How does a small protein grip a surface where oily rings sit among polar and charged groups? The site on our target, a DUF2218 domain-containing protein from Caulobacteraceae, mixes phenylalanines with histidines, arginines and exposed backbone. A binder has to cover the greasy parts without stranding the polar ones.

Here is the target: MPETLARVPTQHAARYLQQLCKHWAHRFEVDFTPDHAVVALPEARLTLNAFPDALEILVQGESLDGVLRMRDVVQSHVDGFAFREAPLKFAWRRRQDNGAE

And here is the starting 67-residue minibinder: QYPFTEEDLRRMARLLLGFPKSPEQREEFQRFLDRANELIASGETDPEAYEELDEEYVDLYSAAAPI

Computed backbone of the complex, before any changes:
């Protein structure tokens, strides 16, 4: 299953998580706590984890093109909410294979 | 980081005025931007003054964003 992830350095991760979730709650299925969220985007499942020094973002879906489109949507929204420290450093990467086990 | 810079103001303007959904929303965004500009030009350094603007920006941006 295609996926991409980022660990975005910021002191405001929980704030951005809440802003994203409140923004999308009117249009998509969103389940969130102060530091963890799952959002059902049109072409991907978004998972957010907020730490004191970073926001972790995981985008998973059935097609690579859909995952990359939703990745770009997520990045642009985070940068929009974070306009004062944007552009943030996303450094998107694929999950590595761990081998058997 | 406070205070807001002129670059911050330009980013806010681009993000908010790109997609106003009504003349009333456009006026609301412009009024906000005028207040932000006045605060920056005044040399204000109190973090609370900028925190209030930051919170308002978030609500406005959320209303403007297309998805």
């Amino acid at each position: 299953m295609p996926e991409t992830l980022a660990r975005v350095p910021t002191q405001h991760a929980a704030r951005y998580l809440q802003q994203l979730c409140k923004h999308w709650a009117h249009r998509f299925e969103v389940d969130f706590t102060p530091d963890h969220a799952v959002v059902a985007l049109p072409e991907a499942r978004l998972t957010l984890n907020a730490f004191p020094d970073a926001l972790e973002i995981l985008v998973q879906g059935e097609s690579l093109d859909g995952v990359l489109r939703m990745r770009d949507v997520v990045q642009s929204h985070v940068d929009g909410f974070a306009f004062r420290e944007a552009p943030l450093k996303f450094a998107w990467r694929r999950r590595q294979d761990n081998g058997a086990e | 980081q406070y205070p807001f810079t002129e670059e911050d103001l330009r980013r806010m303007a681009r993000l908010l005025l790109g997609f106003p959904k009504s003349p009333e929303q456009r006026e609301e965004f412009q009024r906000f931007l005028d207040r932000a500009n006045e605060l920056i030009a005044s040399g204000e350094t109190d973090p609370e003054a900028y925190e209030e603007l930051d919170e308002e920006y978030v609500d406005l941006y959320s209303a403007a964003a297309p998805i």

Every complex we discuss is a model, and every binding outcome is a prediction drawn from it, not a measurement. Changes are always in the binder, and the residues they touch are the target's.

We begin with aspartate 8 to glutamate and alanine 65 to leucine. The aspartate only grazes Phe83 and Arg84, while the alanine rests on His77. This variant is predicted to bind much more tightly and becomes the current lead. Glu8 forms a salt bridge with Arg84, and Leu65 spans His23 and His77. Extra reach plausibly helps at both places, though we cannot divide the credit.

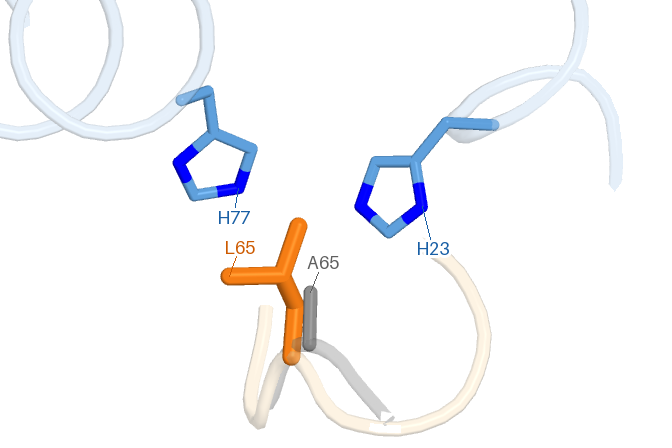
Alanine 65 to leucine beside the target's His23 and His77, with the old side chain gray, the new one orange and target residues blue. Throughout, dashed lines are the polar contacts of just the one model drawn; the description keeps to bonds found in a majority of the models.

Next come tyrosine 57 to proline, serine 62 to threonine, leucine 65 to tyrosine and isoleucine 67 to leucine. Tyr57 hydrogen-bonds to the Gly80 backbone and touches Phe83, Ser62 hydrogen-bonds to His23, Leu65 covers His23 and His77, and Ile67 lies against Phe28 and Pro42. Predicted affinity decreases sharply, and no reliable pose emerges. Proline inside the binder's third helix is one suspect.

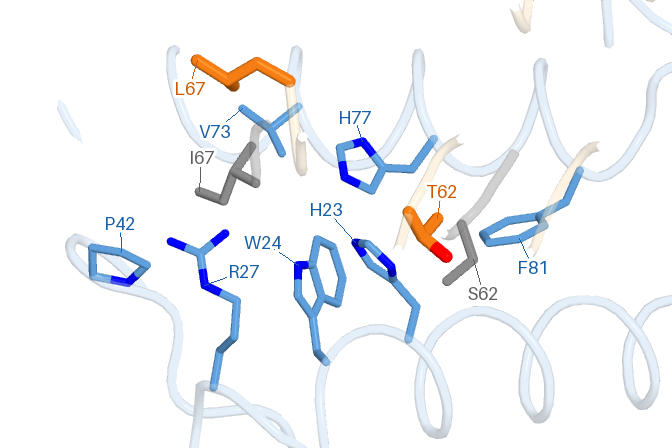
Isoleucine 67 to leucine and serine 62 to threonine, overlaid on the earlier pose near His23, Trp24, Pro42 and Phe81.

Now take methionine 12 to isoleucine, where the methionine leans on Phe83. The change is predicted to be harmful. Isoleucine hardly reaches the ring, suggesting that a long, flexible chain suits this spot.

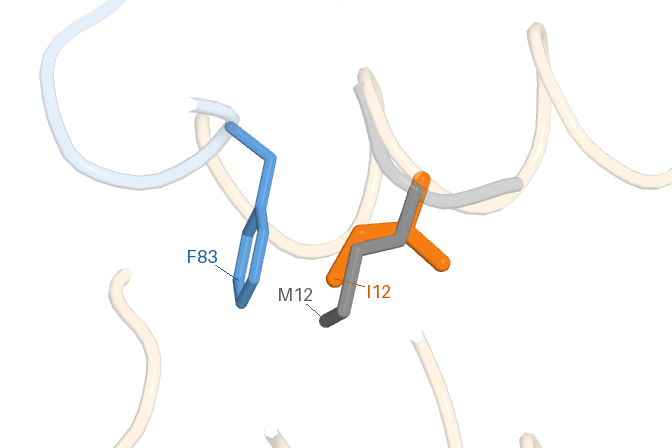
Methionine 12 to isoleucine beside Phe83.

Consider phenylalanine 4 to leucine, leucine 15 to glutamine, tyrosine 61 to phenylalanine and isoleucine 67 to phenylalanine. The old residues touch, respectively, Phe83 and Arg84; Gly80; Ser76, Gly80 and Phe81; and Phe28 and Pro42. Predicted affinity is about unchanged, so the lead stays. Phe67 adds Met70 and Val73, while Leu4 leaves Phe83 and Phe61 lacks the hydrogen bond to the Ser76 backbone. Gains and losses may cancel.

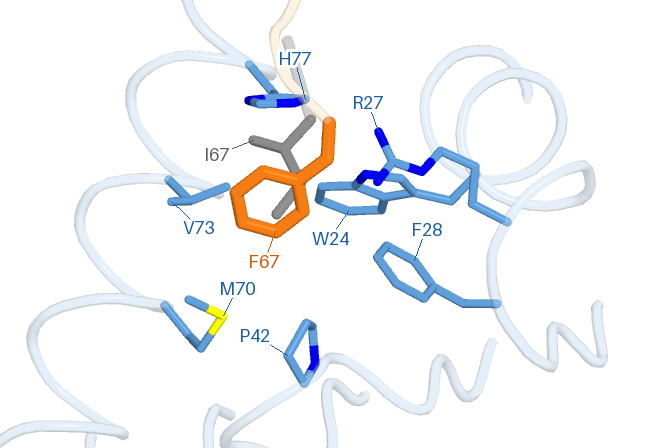
Isoleucine 67 to phenylalanine among Phe28, Pro42, Met70 and Val73.

What about serine 62 to alanine with leucine 65 to isoleucine? The serine hydrogen-bonds to His23, and the leucine covers both histidines. We get a large predicted loss. Ile65 keeps its partners, but Ala62 merely rests against His23 and Phe81. The missing hydrogen bonds are a likely cause, though branching at 65 could contribute.

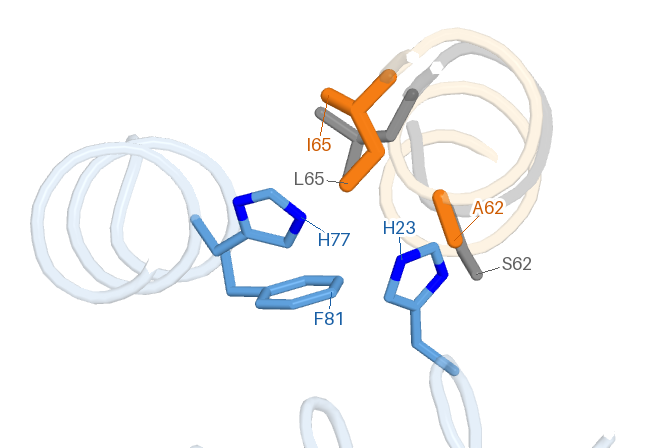
Serine 62 to alanine and leucine 65 to isoleucine near His23, His77 and Phe81.

Leucine 15 to valine alters a residue lying on Gly80. This variant is predicted to bind more weakly. Valine makes no steady target contact, and its branch next to the backbone may sit poorly in the binder's first helix.

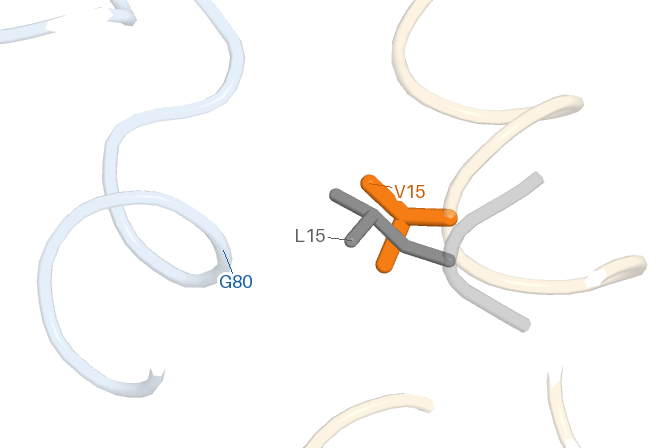
Leucine 15 to valine near Gly80.

We turn to glutamate 8 to lysine, tyrosine 57 to phenylalanine, valine 58 to alanine and leucine 65 to phenylalanine. These positions engage, in order, Arg84, Gly80 and Phe83, Gln19 and Phe81, and the histidines. The calculation strongly disfavors the set and finds no convincing pose. Lysine facing Arg84 could be repulsive, but no change is tested alone.

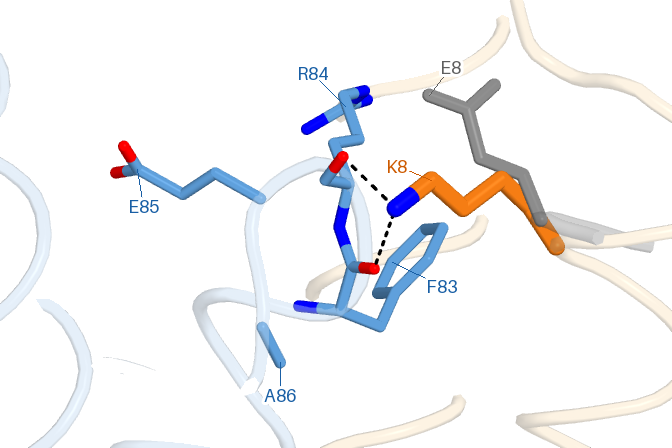
Glutamate 8 to lysine near Phe83, Arg84, Glu85 and Ala86.

Then we have proline 3 to lysine, phenylalanine 4 to leucine, aspartate 54 to valine and isoleucine 67 to leucine. Pro3 brushes Arg84, Phe4 touches Phe83 and Arg84, Asp54 salt-bridges Arg84, and Ile67 meets Phe28 and Pro42. Predicted affinity increases, making this the current lead. Lys3 hydrogen-bonds to Arg84 through its backbone, and Leu4 and Val54 both contact Phe83. Leu67 trades Pro42 for Val73 and adds a backbone hydrogen bond with Arg27. Together these may outweigh the lost salt bridge.

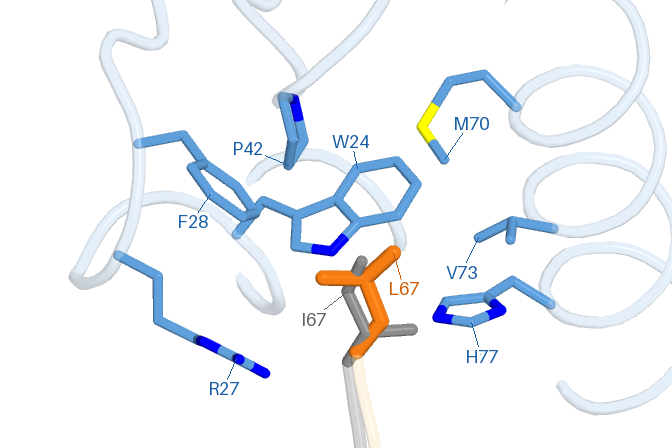
Isoleucine 67 to leucine near Arg27, Phe28, Pro42 and Val73.

Glutamate 8 to tyrosine replaces a residue that touches Phe83 and pairs with Arg84. The predicted loss is large. Tyrosine still touches both, but the salt bridge disappears, as do backbone hydrogen bonds from the binder's Gln1 and Lys3 to Arg84. Packing apparently cannot substitute for charge.

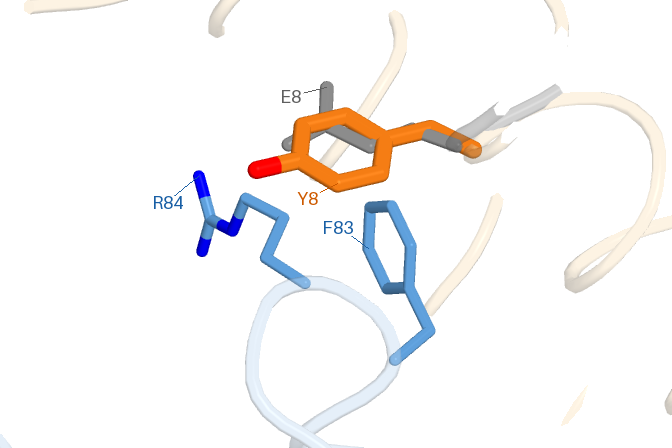
Glutamate 8 to tyrosine beside Phe83 and Arg84.

Suppose we combine glutamate 8 to aspartate with leucine 65 to alanine, shortening the partners of Arg84 and the histidines. This variant is predicted to bind far more weakly. Asp8 keeps the charge yet makes no salt bridge, presumably for lack of length, and Ala65 misses His23.

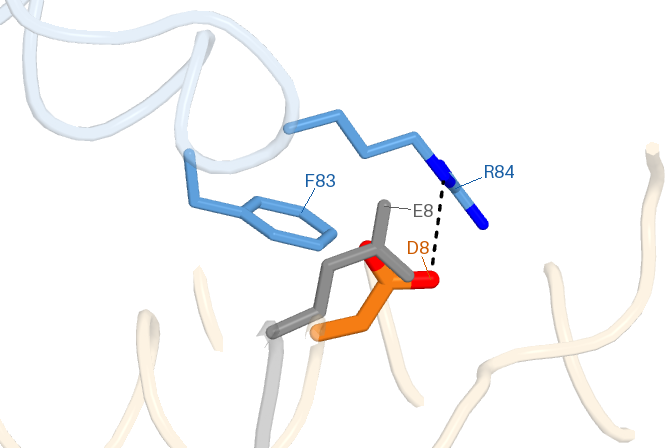
Glutamate 8 to aspartate beside Phe83 and Arg84.

Now comes leucine 65 to alanine alone, again at the residue bridging His23 and His77. It is predicted to be harmful, though less so than the pair. Alanine retains His77 and gains a backbone hydrogen bond with Arg27, but loses His23. The comparison suggests that both Leu65 and Glu8 contribute.

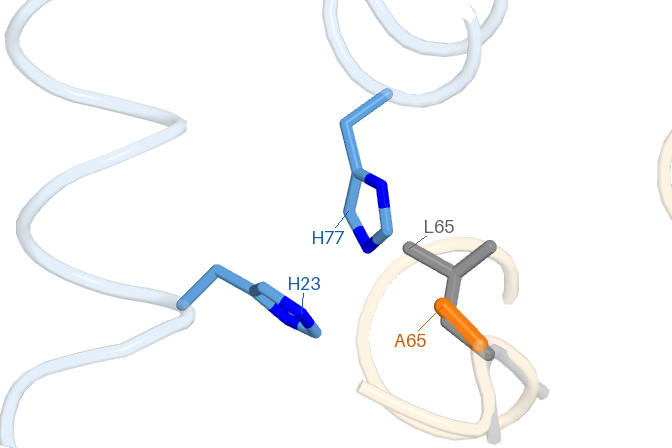
Leucine 65 to alanine beside His23 and His77.

Leucine 15 to alanine returns us to the residue over Gly80. The result is a predicted gain, and we adopt it as the current lead. Like valine, alanine has no steady target contact, so direct packing does not explain the difference. The binder's Arg11 regains its hold on Ala86. Perhaps a small, helix-friendly residue lets its neighbors settle.

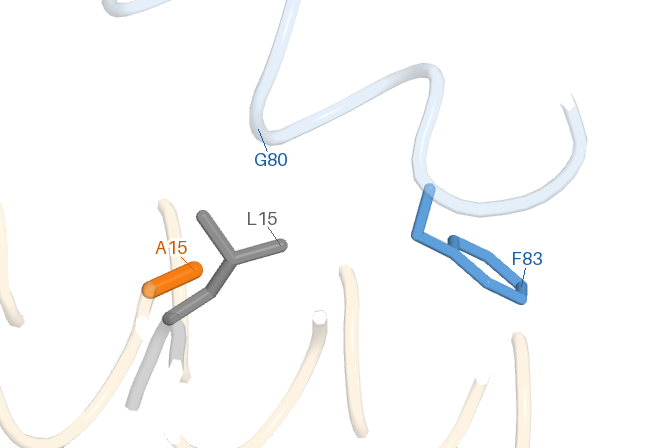
Leucine 15 to alanine near Gly80 and Phe83.

Next are lysine 3 to proline and glycine 18 to alanine. The lysine's backbone hydrogen-bonds to Arg84, while the glycine has no lasting target contact. Predicted affinity decreases steeply. Neither new residue holds the target, and the binder's Tyr2 also loses its bond to Arg84. Proline may constrain this loop, although an effect of Ala18 cannot be excluded.

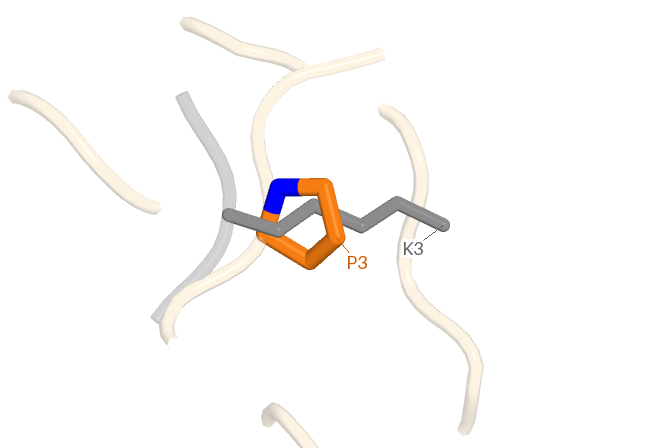
Lysine 3 to proline, with no target residue close enough to be drawn.

Take tyrosine 2 to proline, valine 54 to isoleucine, serine 62 to asparagine and leucine 67 to glutamine. The originals contact, in turn, Arg84, Phe83, His23, and the patch of Phe28, Met70 and Val73. The combination is predicted to be very harmful, with no trustworthy pose. A polar amide on that oily patch is one possible cost.

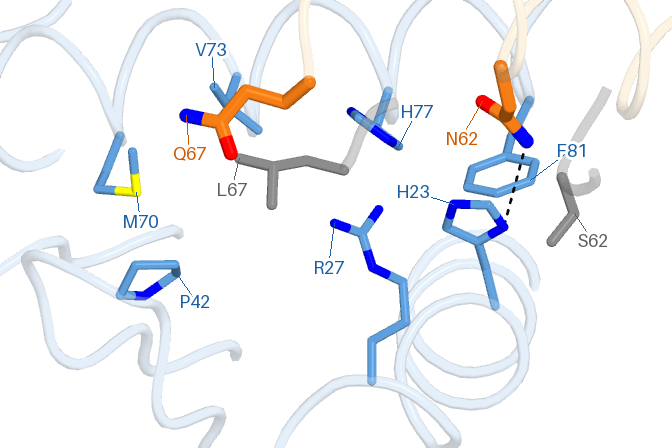
Leucine 67 to glutamine and serine 62 to asparagine near His23, Met70, Val73 and Phe81.

Another variant carries leucine 4 to isoleucine, tyrosine 61 to phenylalanine, proline 66 to valine and leucine 67 to phenylalanine. Leu4 touches Phe83, Tyr61 hydrogen-bonds to the Ser76 and His77 backbone, Pro66 makes a backbone bond with Arg27, and Leu67 occupies the oily patch. The calculation disfavors it. Val66 keeps its bond, but Ile4 leaves Phe83 and Phe61 loses its hydrogen bonds. Phe67 adds Pro42 while giving up backbone bonds with His23 and Arg27. The added packing seemingly fails to compensate.

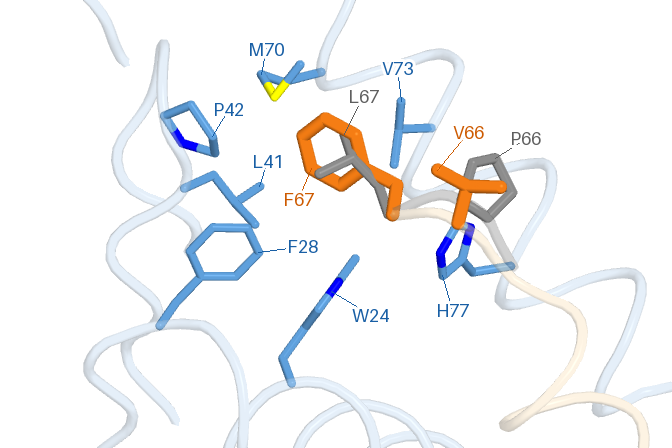
Leucine 67 to phenylalanine and proline 66 to valine near Trp24, Phe28, Pro42 and Met70.

Now consider tyrosine 2 to asparagine, arginine 11 to lysine, tyrosine 61 to glutamate and serine 62 to asparagine. Tyr2 bonds to Arg84, Arg11 to the backbone of Phe83, Arg84 and Ala86, Tyr61 to Ser76 and His77, and Ser62 to His23. We see a large predicted loss and no dependable pose. Lysine cannot reproduce arginine's fan of hydrogen bonds, and glutamate lacks tyrosine's ring, but the blame remains unassigned.

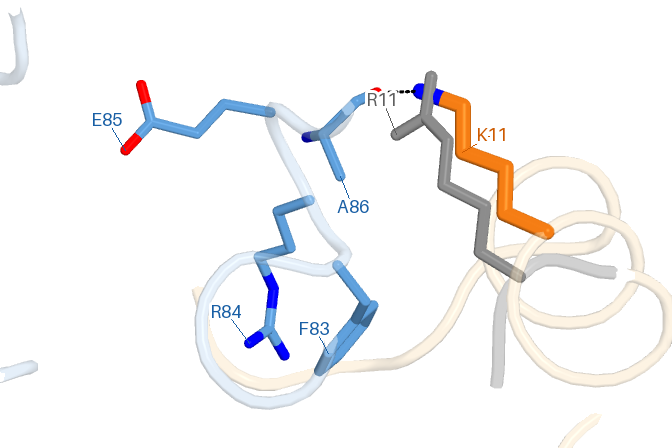
Arginine 11 to lysine near Phe83, Arg84, Glu85 and Ala86.

The best design overall therefore carries Lys3, Leu4, Glu8, Ala15, Val54, Leu65 and Leu67. It has a confidently modeled interface and is predicted to bind much more tightly than the start.

Its sequence is: QYKLTEEELRRMARALLGFPKSPEQREEFQRFLDRANELIASGETDPEAYEELVEEYVDLYSAALPL

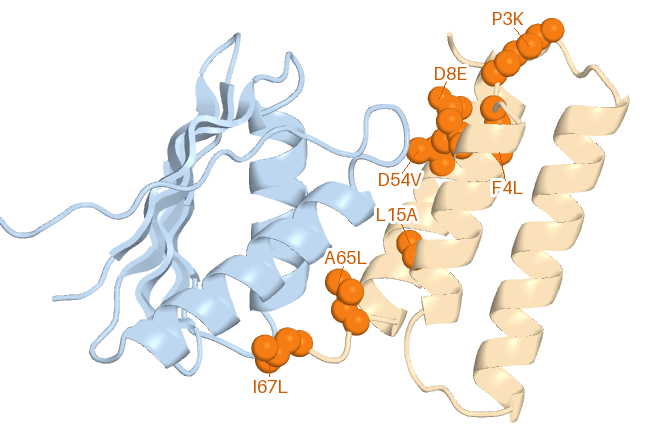
The final complex, with the target pale blue, the binder pale orange and side chains that differ from the start as orange spheres.

So what does this target want? At its Arg84, the predictions favor a glutamate at binder position 8, backed by backbone hydrogen bonds from the binder's first residues. Around its Phe83, they favor Met12 within a nonpolar cluster that includes Leu4, Val54 and Tyr57. At its histidines they favor Leu65, and at its Phe28, Met70 and Val73, a hydrophobic residue at 67. Position 15 does best as alanine.

The binder's Arg11, Tyr57, Tyr61 and Ser62 supply hydrogen bonds that look worth keeping, though they are only ever changed in combination. The predictions argue against losing charge or reach at 8, shrinking 65, and placing isoleucine at 12 or valine at 15. More tentatively, they discourage proline at 2, 3 or 57.